# Nanobody design review: a Prevotellaceae phosphatidylinositol kinase

The target is a phosphatidylinositol kinase from Prevotellaceae, or possibly one domain of it: MRKVNVYYGDIYAGQLVELSRGNYEFTYDDAFRADGSTPPVSVNLPKSQKVYHSERIFPVFTNMLPEGANRRALCRARKVDESDFFGMLEMICGMDAIGKFVLKRPEE

The starting nanobody, numbered sequentially along its chain: QVQLVETGGGLVQPGGSLRLSCTASGFTFRSYGMTWYRQAPGKQRELVAVISASGGSTNYTDSVRGRFTISRDNTKNMVYLQMNSLKPEDTAVYYCNVNAFNSWGQGTQVTVSS

The predicted pose of the binder on its target:
Amino acid sequence: MRKVNVYYGDIYAGQLVELSRGNYEFTYDDAFRADGSTPPVSVNLPKSQKVYHSERIFPVFTNMLPEGANRRALCRARKVDESDFFGMLEMICGMDAIGKFVLKRPEE
Amino acid sequence: QVQLVETGGGLVQPGGSLRLSCTASGFTFRSYGMTWYRQAPGKQRELVAVISASGGSTNYTDSVRGRFTISRDNTKNMVYLQMNSLKPEDTAVYYCNVNAFNSWGQGTQVTVSS
Repeated sequence: MRKVNVYYGDIYAGQLVELSRGNYEFTYDDAFRADGSTPPVSVNLPKSQKVYHSERIFPVFTNMLPEGANRRALCRARKVDESDFFGMLEMICGMDAIGKFVLKRPEE
Repeated sequence: QVQLVETGGGLVQPGGSLRLSCTASGFTFRSYGMTWYRQAPGKQRELVAVISASGGSTNYTDSVRGRFTISRDNTKNMVYLQMNSLKPEDTAVYYCNVNAFNSWGQGTQVTVSS
């Protein structure tokens, strides 16, 4: 089971979990859902529902990954398999994001 | 090292009031919304109230709406639950929590009994 935390700027929004290969779950933070000043993570993941399940990682997260040669170079440098999409999400945790949403490793 | 410590519980008569406090440490408090839960004997833990990270948005489960008020002080790392017009059905252990963490405090017992 692997986990990545999702933030809107500095505000915790929820958690993406790989329960097993091909079994993914995104769970909104309860307080984030109630916060009218923050957008949903994706228009396809509205805050009206707390938990989402998928056999593939949700597109909003895979769209955060580097593409093409940049993906290959970073995966090579970090020793991450390009077929391991969740591993690539872990690889980019803490890096600058293109949107307001940022991925971070879970705190202990 | 995340710690959440609930205080302020006690025994009150129906119609009474209590104010619960939660002291938070070990994380960046202002980055997280806070949630109060309660658990009565033999029941599942249930959400009671939520407050956004800034404190600007709140929500409540239907059974407490209008009677309970959640608030927070980001300078003191505190979250509060003001409970008015208490009913026997509110008897439970109350916990504050941040969904991002898998640790819970001991909770604080609230008992509403005539």

All structures and binding outcomes here come from computational prediction, and none has been measured.

## CDR1 and CDR3

The first variant, S31V+Y32I, underperforms the starting design by a wide margin in silico. In CDR1, binder S31 hydrogen-bonds to the backbone of target D10, while binder Y32 rests against target Y7 and Y12 and hydrogen-bonds to Y7 and E107. The aliphatic replacements remove both hydroxyls and the aromatic ring, and no reliable complex is predicted. Either edit could be responsible.

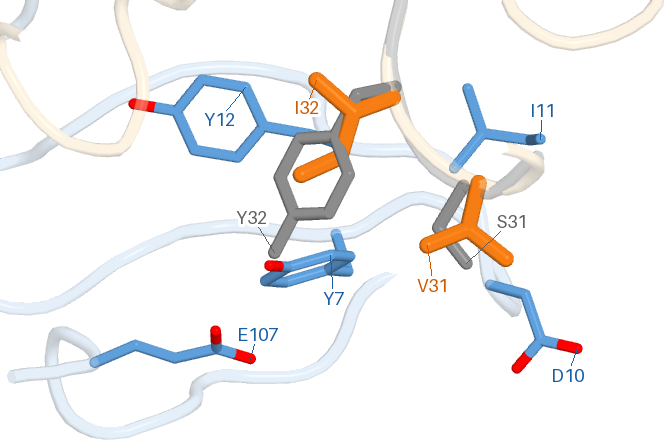
S31V+Y32I beside target Y7, D10, I11, Y12 and E107, with old side chains gray, new ones orange and target residues blue. These views use one predicted model apiece and draw its polar contacts as dashes; the text goes by what most predictions agree on, which may be fewer bonds.

Y32N+N99L is also predicted to weaken binding severely. Binder N99, in CDR3, lies against target D29 and hydrogen-bonds to the backbone of D30. A leucine side chain cannot make that bond, and asparagine at 32 offers little surface to the target's tyrosines. Both losses are plausible causes, though the variant's placement is too uncertain to tell.

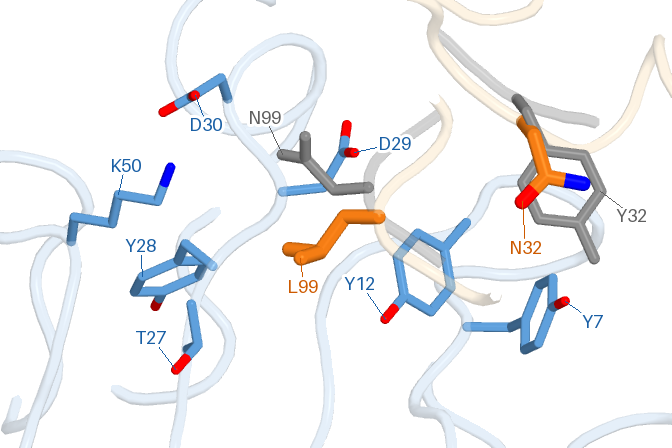
Y32N+N99L with target Y7, Y12, D29 and D30.

Y32W+N99R, at the same positions, falls far short of the start in silico. Tryptophan keeps an aromatic ring, and arginine might seem suited to the acidic target D29 and D30, yet the nanobody finds no convincing position. One or both side chains may be too large.

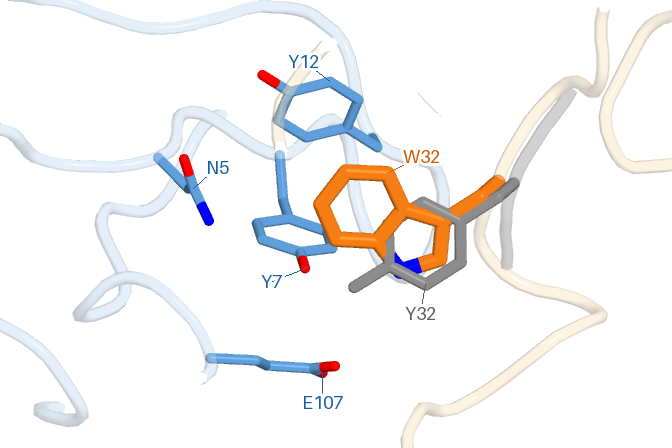
The Y32W edit with target N5, Y7, Y12 and E107.

A large loss of binding is predicted for F27L+F101L. Binder F101 in CDR3 leans on target E107, which binder F27 in CDR1 only grazes. With the leucines, no dependable interface emerges. The rings may support the shapes of their loops as well as touching the target, but their roles cannot be separated here.

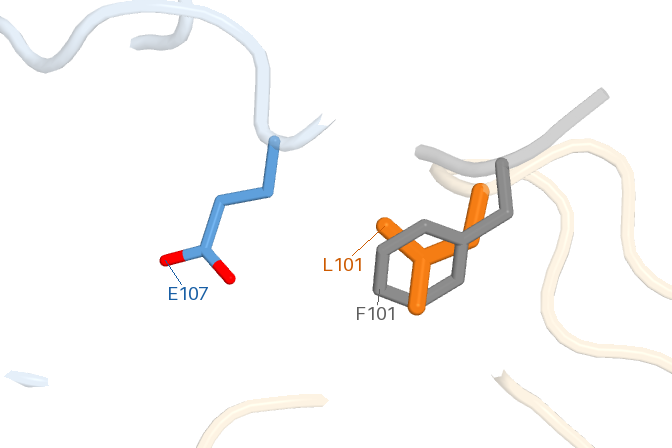
The F101L edit beside target E107.

G33M alone underperforms heavily in silico. This CDR1 glycine makes only glancing contact with target D29 and A31, and methionine leaves the binding mode unresolved. There may be no room for a side chain, or the loop may need glycine's backbone flexibility.

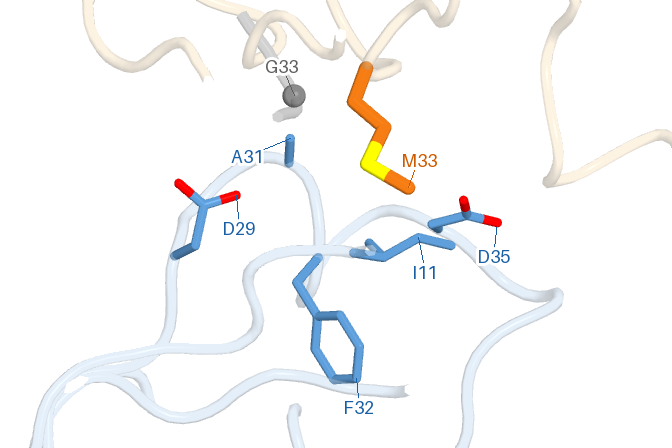
G33M among target I11, D29, A31, F32 and D35.

Y32H outperforms the start in silico and becomes the best design so far. Histidine keeps tyrosine's packing against target Y7 and Y12 and a hydrogen bond to Y7, but gives up the bond to E107. A compact polar ring appears to suit this aromatic patch, although the contacts alone do not explain the gain.

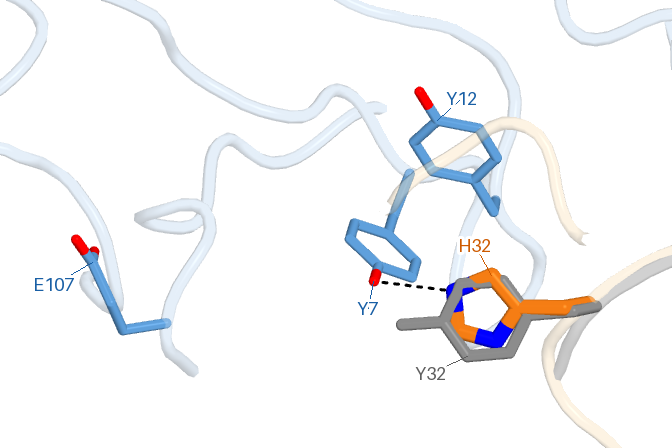
Y32H with target Y7, Y12 and E107.

## CDR2 and CDR3

Added to Y32H, S52L is predicted to weaken binding sharply. Binder S52 in CDR2 sits against target D35, whereas the leucine variant cannot be placed with confidence. A bulky hydrocarbon is probably a poor neighbor for a carboxylate that accommodates a small polar residue.

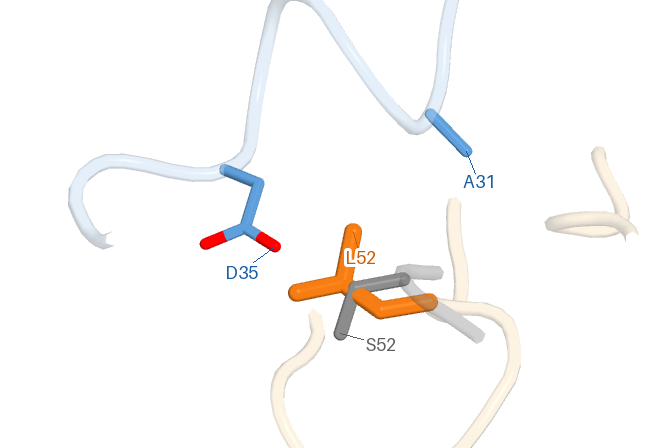
S52L next to target A31 and D35.

S57I+N59E underperforms the best design so far in silico and is set aside. In CDR2, isoleucine still touches target D35 but lacks the hydrogen bond that S57 makes to it in the Y32H design. Binder E59 settles against target A34, which N59 only brushed. Elsewhere, binder S52 loses its contact with D35, and the backbone of binder A100 gains a hydrogen bond to target Q15. The losses around D35, or added negative charge near an acidic surface, may outweigh the gains.

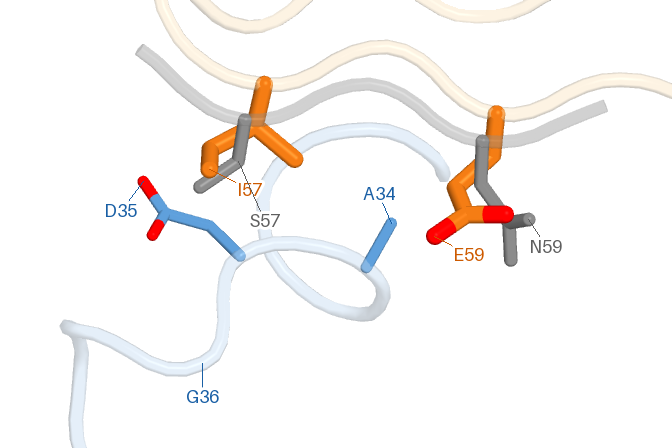
S57I+N59E along target A34, D35 and G36.

A53V+N99Q is predicted to strengthen binding, and both edits are carried forward with Y32H. Binder V53 in CDR2 meets target I11 as alanine did, with more hydrophobic surface to offer. The longer Q99 retains asparagine's contacts, adding a hydrogen bond to the backbone of target Y28 and packing against D30. Hydrogen bonds from binder Y37 to target D30 and from binder S57 to target D35 disappear. Either edit, or both, could account for the improvement.

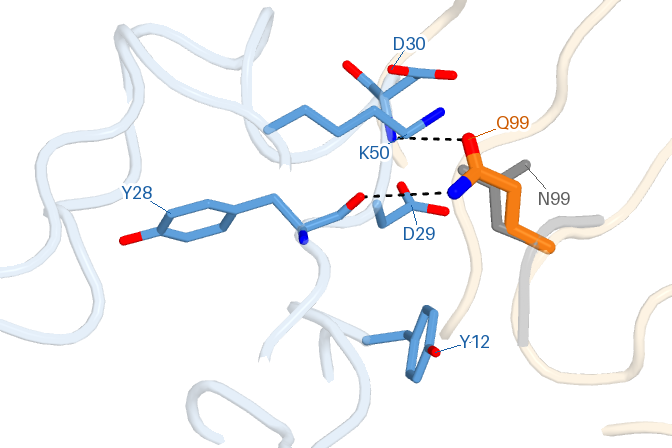
The N99Q edit with target Y12, Y28, D29, D30 and K50.

Against this new best design, G33K+V50R underperforms drastically in silico. Binder V50 in CDR2 lies on target A31, and G33 skims D29 and A31. Positive charges might be expected to complement the nearby aspartates, but no credible complex results. Crowding is a reasonable inference, consistent with G33M.

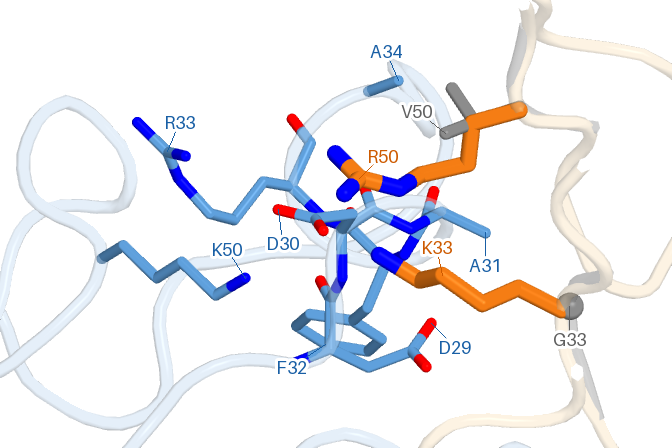
G33K+V50R, laid onto the earlier design's pose, near target D29, D30, A31 and A34.

S52K+Q99R is likewise predicted to weaken binding greatly. It replaces the serine beside target D35 and the glutamine bonded to the backbone of target Y28 and D30, leaving no trustworthy new contacts to examine. Opposite charge apparently does not compensate for a poor fit at one or both sites.

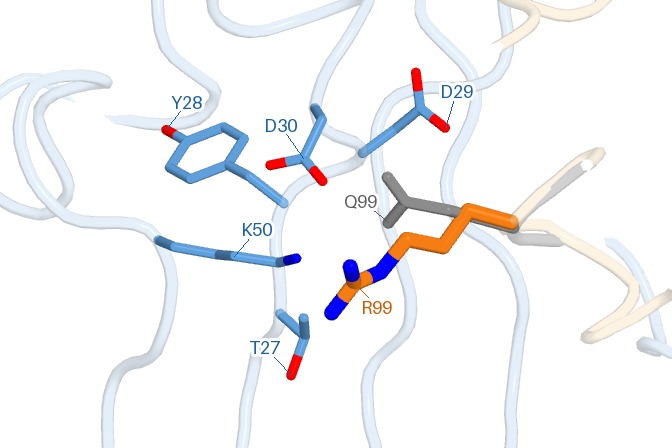
The Q99R edit, laid onto the earlier design's pose, with target T27, Y28, D29, D30 and K50.

Q99H outperforms the best design so far in silico and is kept alongside Y32H and A53V. Histidine trades glutamine's bonds to the target backbone for a hydrogen bond to target Y12, and nestles against Y12, T27 and D29. The backbone of neighboring binder A100 also gains hydrogen bonds to target N5 and Q15. The ring may seat CDR3 more snugly against the target's strands.

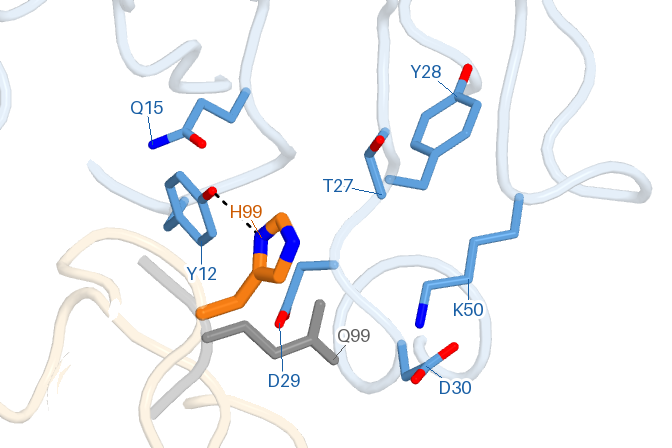
Q99H with target Y12, Q15, T27, Y28, D29 and D30.

## The loops around target Y7, I11 and Y12

G26T is predicted to weaken binding substantially. Binder G26 in CDR1 hardly reaches target E107, so direct contacts do not explain why the threonine variant lacks a well-defined binding mode. A β-branched residue may disfavor a backbone conformation that the loop needs.

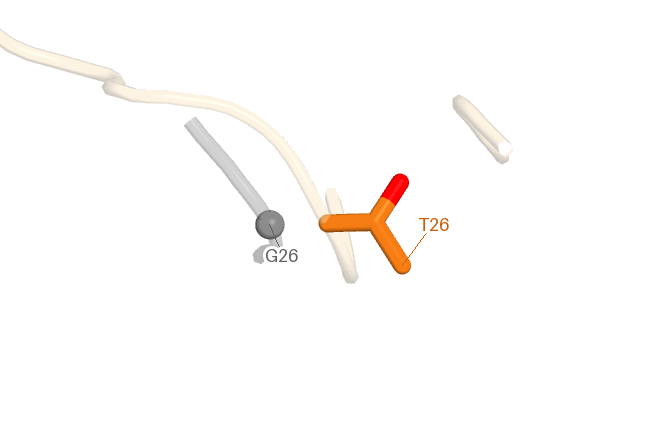
G26T, with no target residue close enough to be drawn.

With S31I, the design underperforms severely in silico. Serine hydrogen-bonds to the backbone of target D10, and its own backbone pairs with that of target Y12. Isoleucine has no hydroxyl, and the complex becomes uncertain. This single edit points to a need for a small polar residue, and suggests that S31V contributed to the first variant's loss.

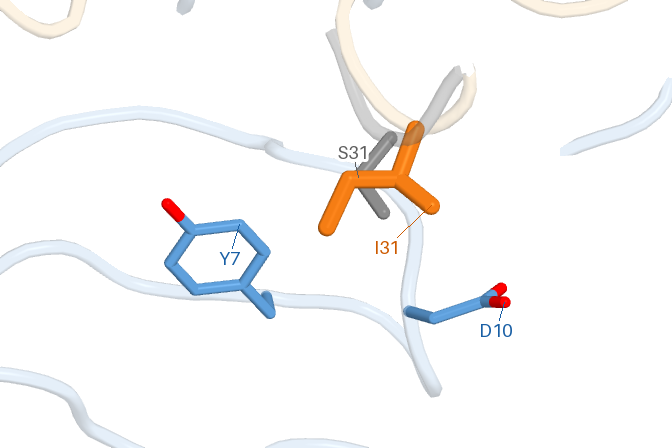
S31I, laid onto the earlier design's pose, beside target Y7 and D10.

H32W brings a steep predicted weakening of binding. Histidine fits against target Y7 and Y12 and hydrogen-bonds to Y7, while tryptophan yields no reliable arrangement. Since tyrosine is also accommodated here, the size or geometry of the fused ring is the likely problem.

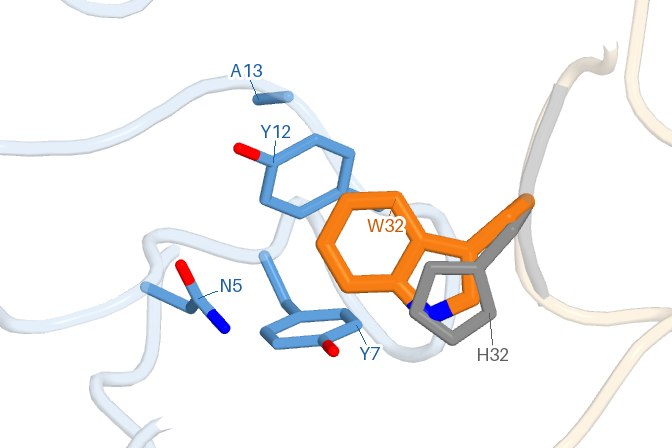
H32W, laid onto the earlier design's pose, with target N5, Y7, Y12 and A13.

H99K trails far behind the best design so far in silico. Lysine only brushes target Y12 and D29, losing histidine's hydrogen bond and its close packing, including that on T27. The site seems to reward shape and hydrogen bonding over positive charge, in keeping with the arginine variants.

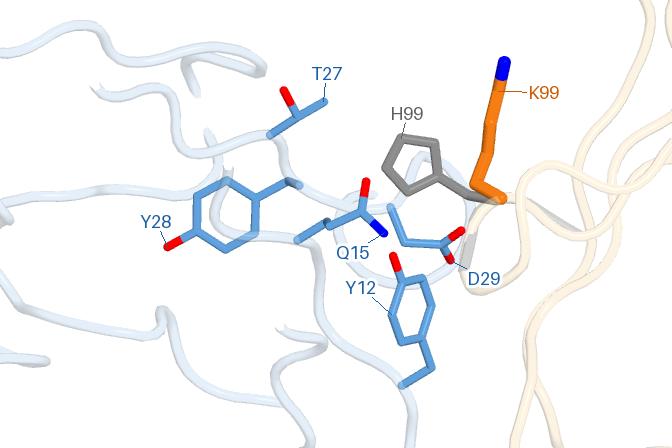
H99K with target Y12, Q15, T27, Y28 and D29.

V53G is predicted to weaken binding and is not kept. Valine rests on target I11, whereas glycine holds no consistent contact with the target. Binder S57 gains packing against target D35, apparently too little to make up for the lost hydrophobic contact.

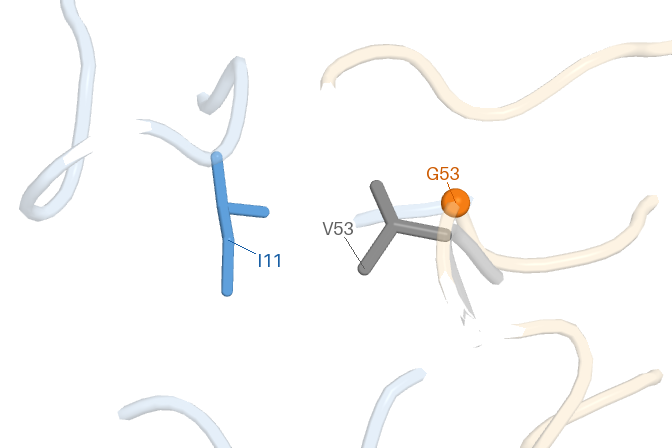
V53G beside target I11.

## The whole interface

The best design overall carries Y32H+A53V+N99H. It far outperforms the start in silico, and its interface is predicted with confidence.

Its sequence is: QVQLVETGGGLVQPGGSLRLSCTASGFTFRSHGMTWYRQAPGKQRELVAVISVSGGSTNYTDSVRGRFTISRDNTKNMVYLQMNSLKPEDTAVYYCNVHAFNSWGQGTQVTVSS

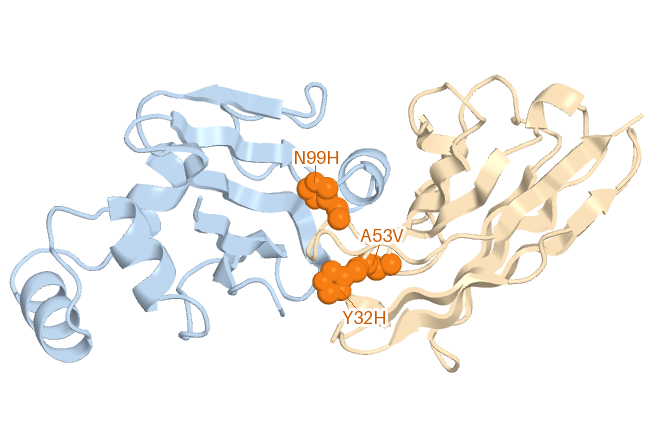
The final complex, with the target pale blue, the binder pale orange and the side chains changed by Y32H+A53V+N99H as orange spheres.

The predictions favor compact polar rings at binder positions 32 and 99, both against target Y12. Histidine is the best residue tried at each, hydrogen-bonding to target Y7 from 32 and to Y12 from 99. Around them, binder S31 bonds to the target backbone at D10 and Y12, and the backbone of binder A100 engages target N5 and Q15.

In CDR2, the predictions favor a small hydrophobic side chain at 53 against target I11. Valine does better than glycine, though its advantage over alanine is not isolated. Serine is preferred at 52, beside target D35. Binder L47 and V50 cover target D30, and binder F101 meets target E107, but none of these is tested alone.

The edits to avoid, on these predictions, are added bulk at binder G26 or G33, aliphatic replacements for S31 or S52, and tryptophan at 32. Although the target surface is acidic, every variant that introduces lysine or arginine does far worse in silico. The modelled preference is for modestly sized side chains that fit closely and hydrogen-bond where a partner is available.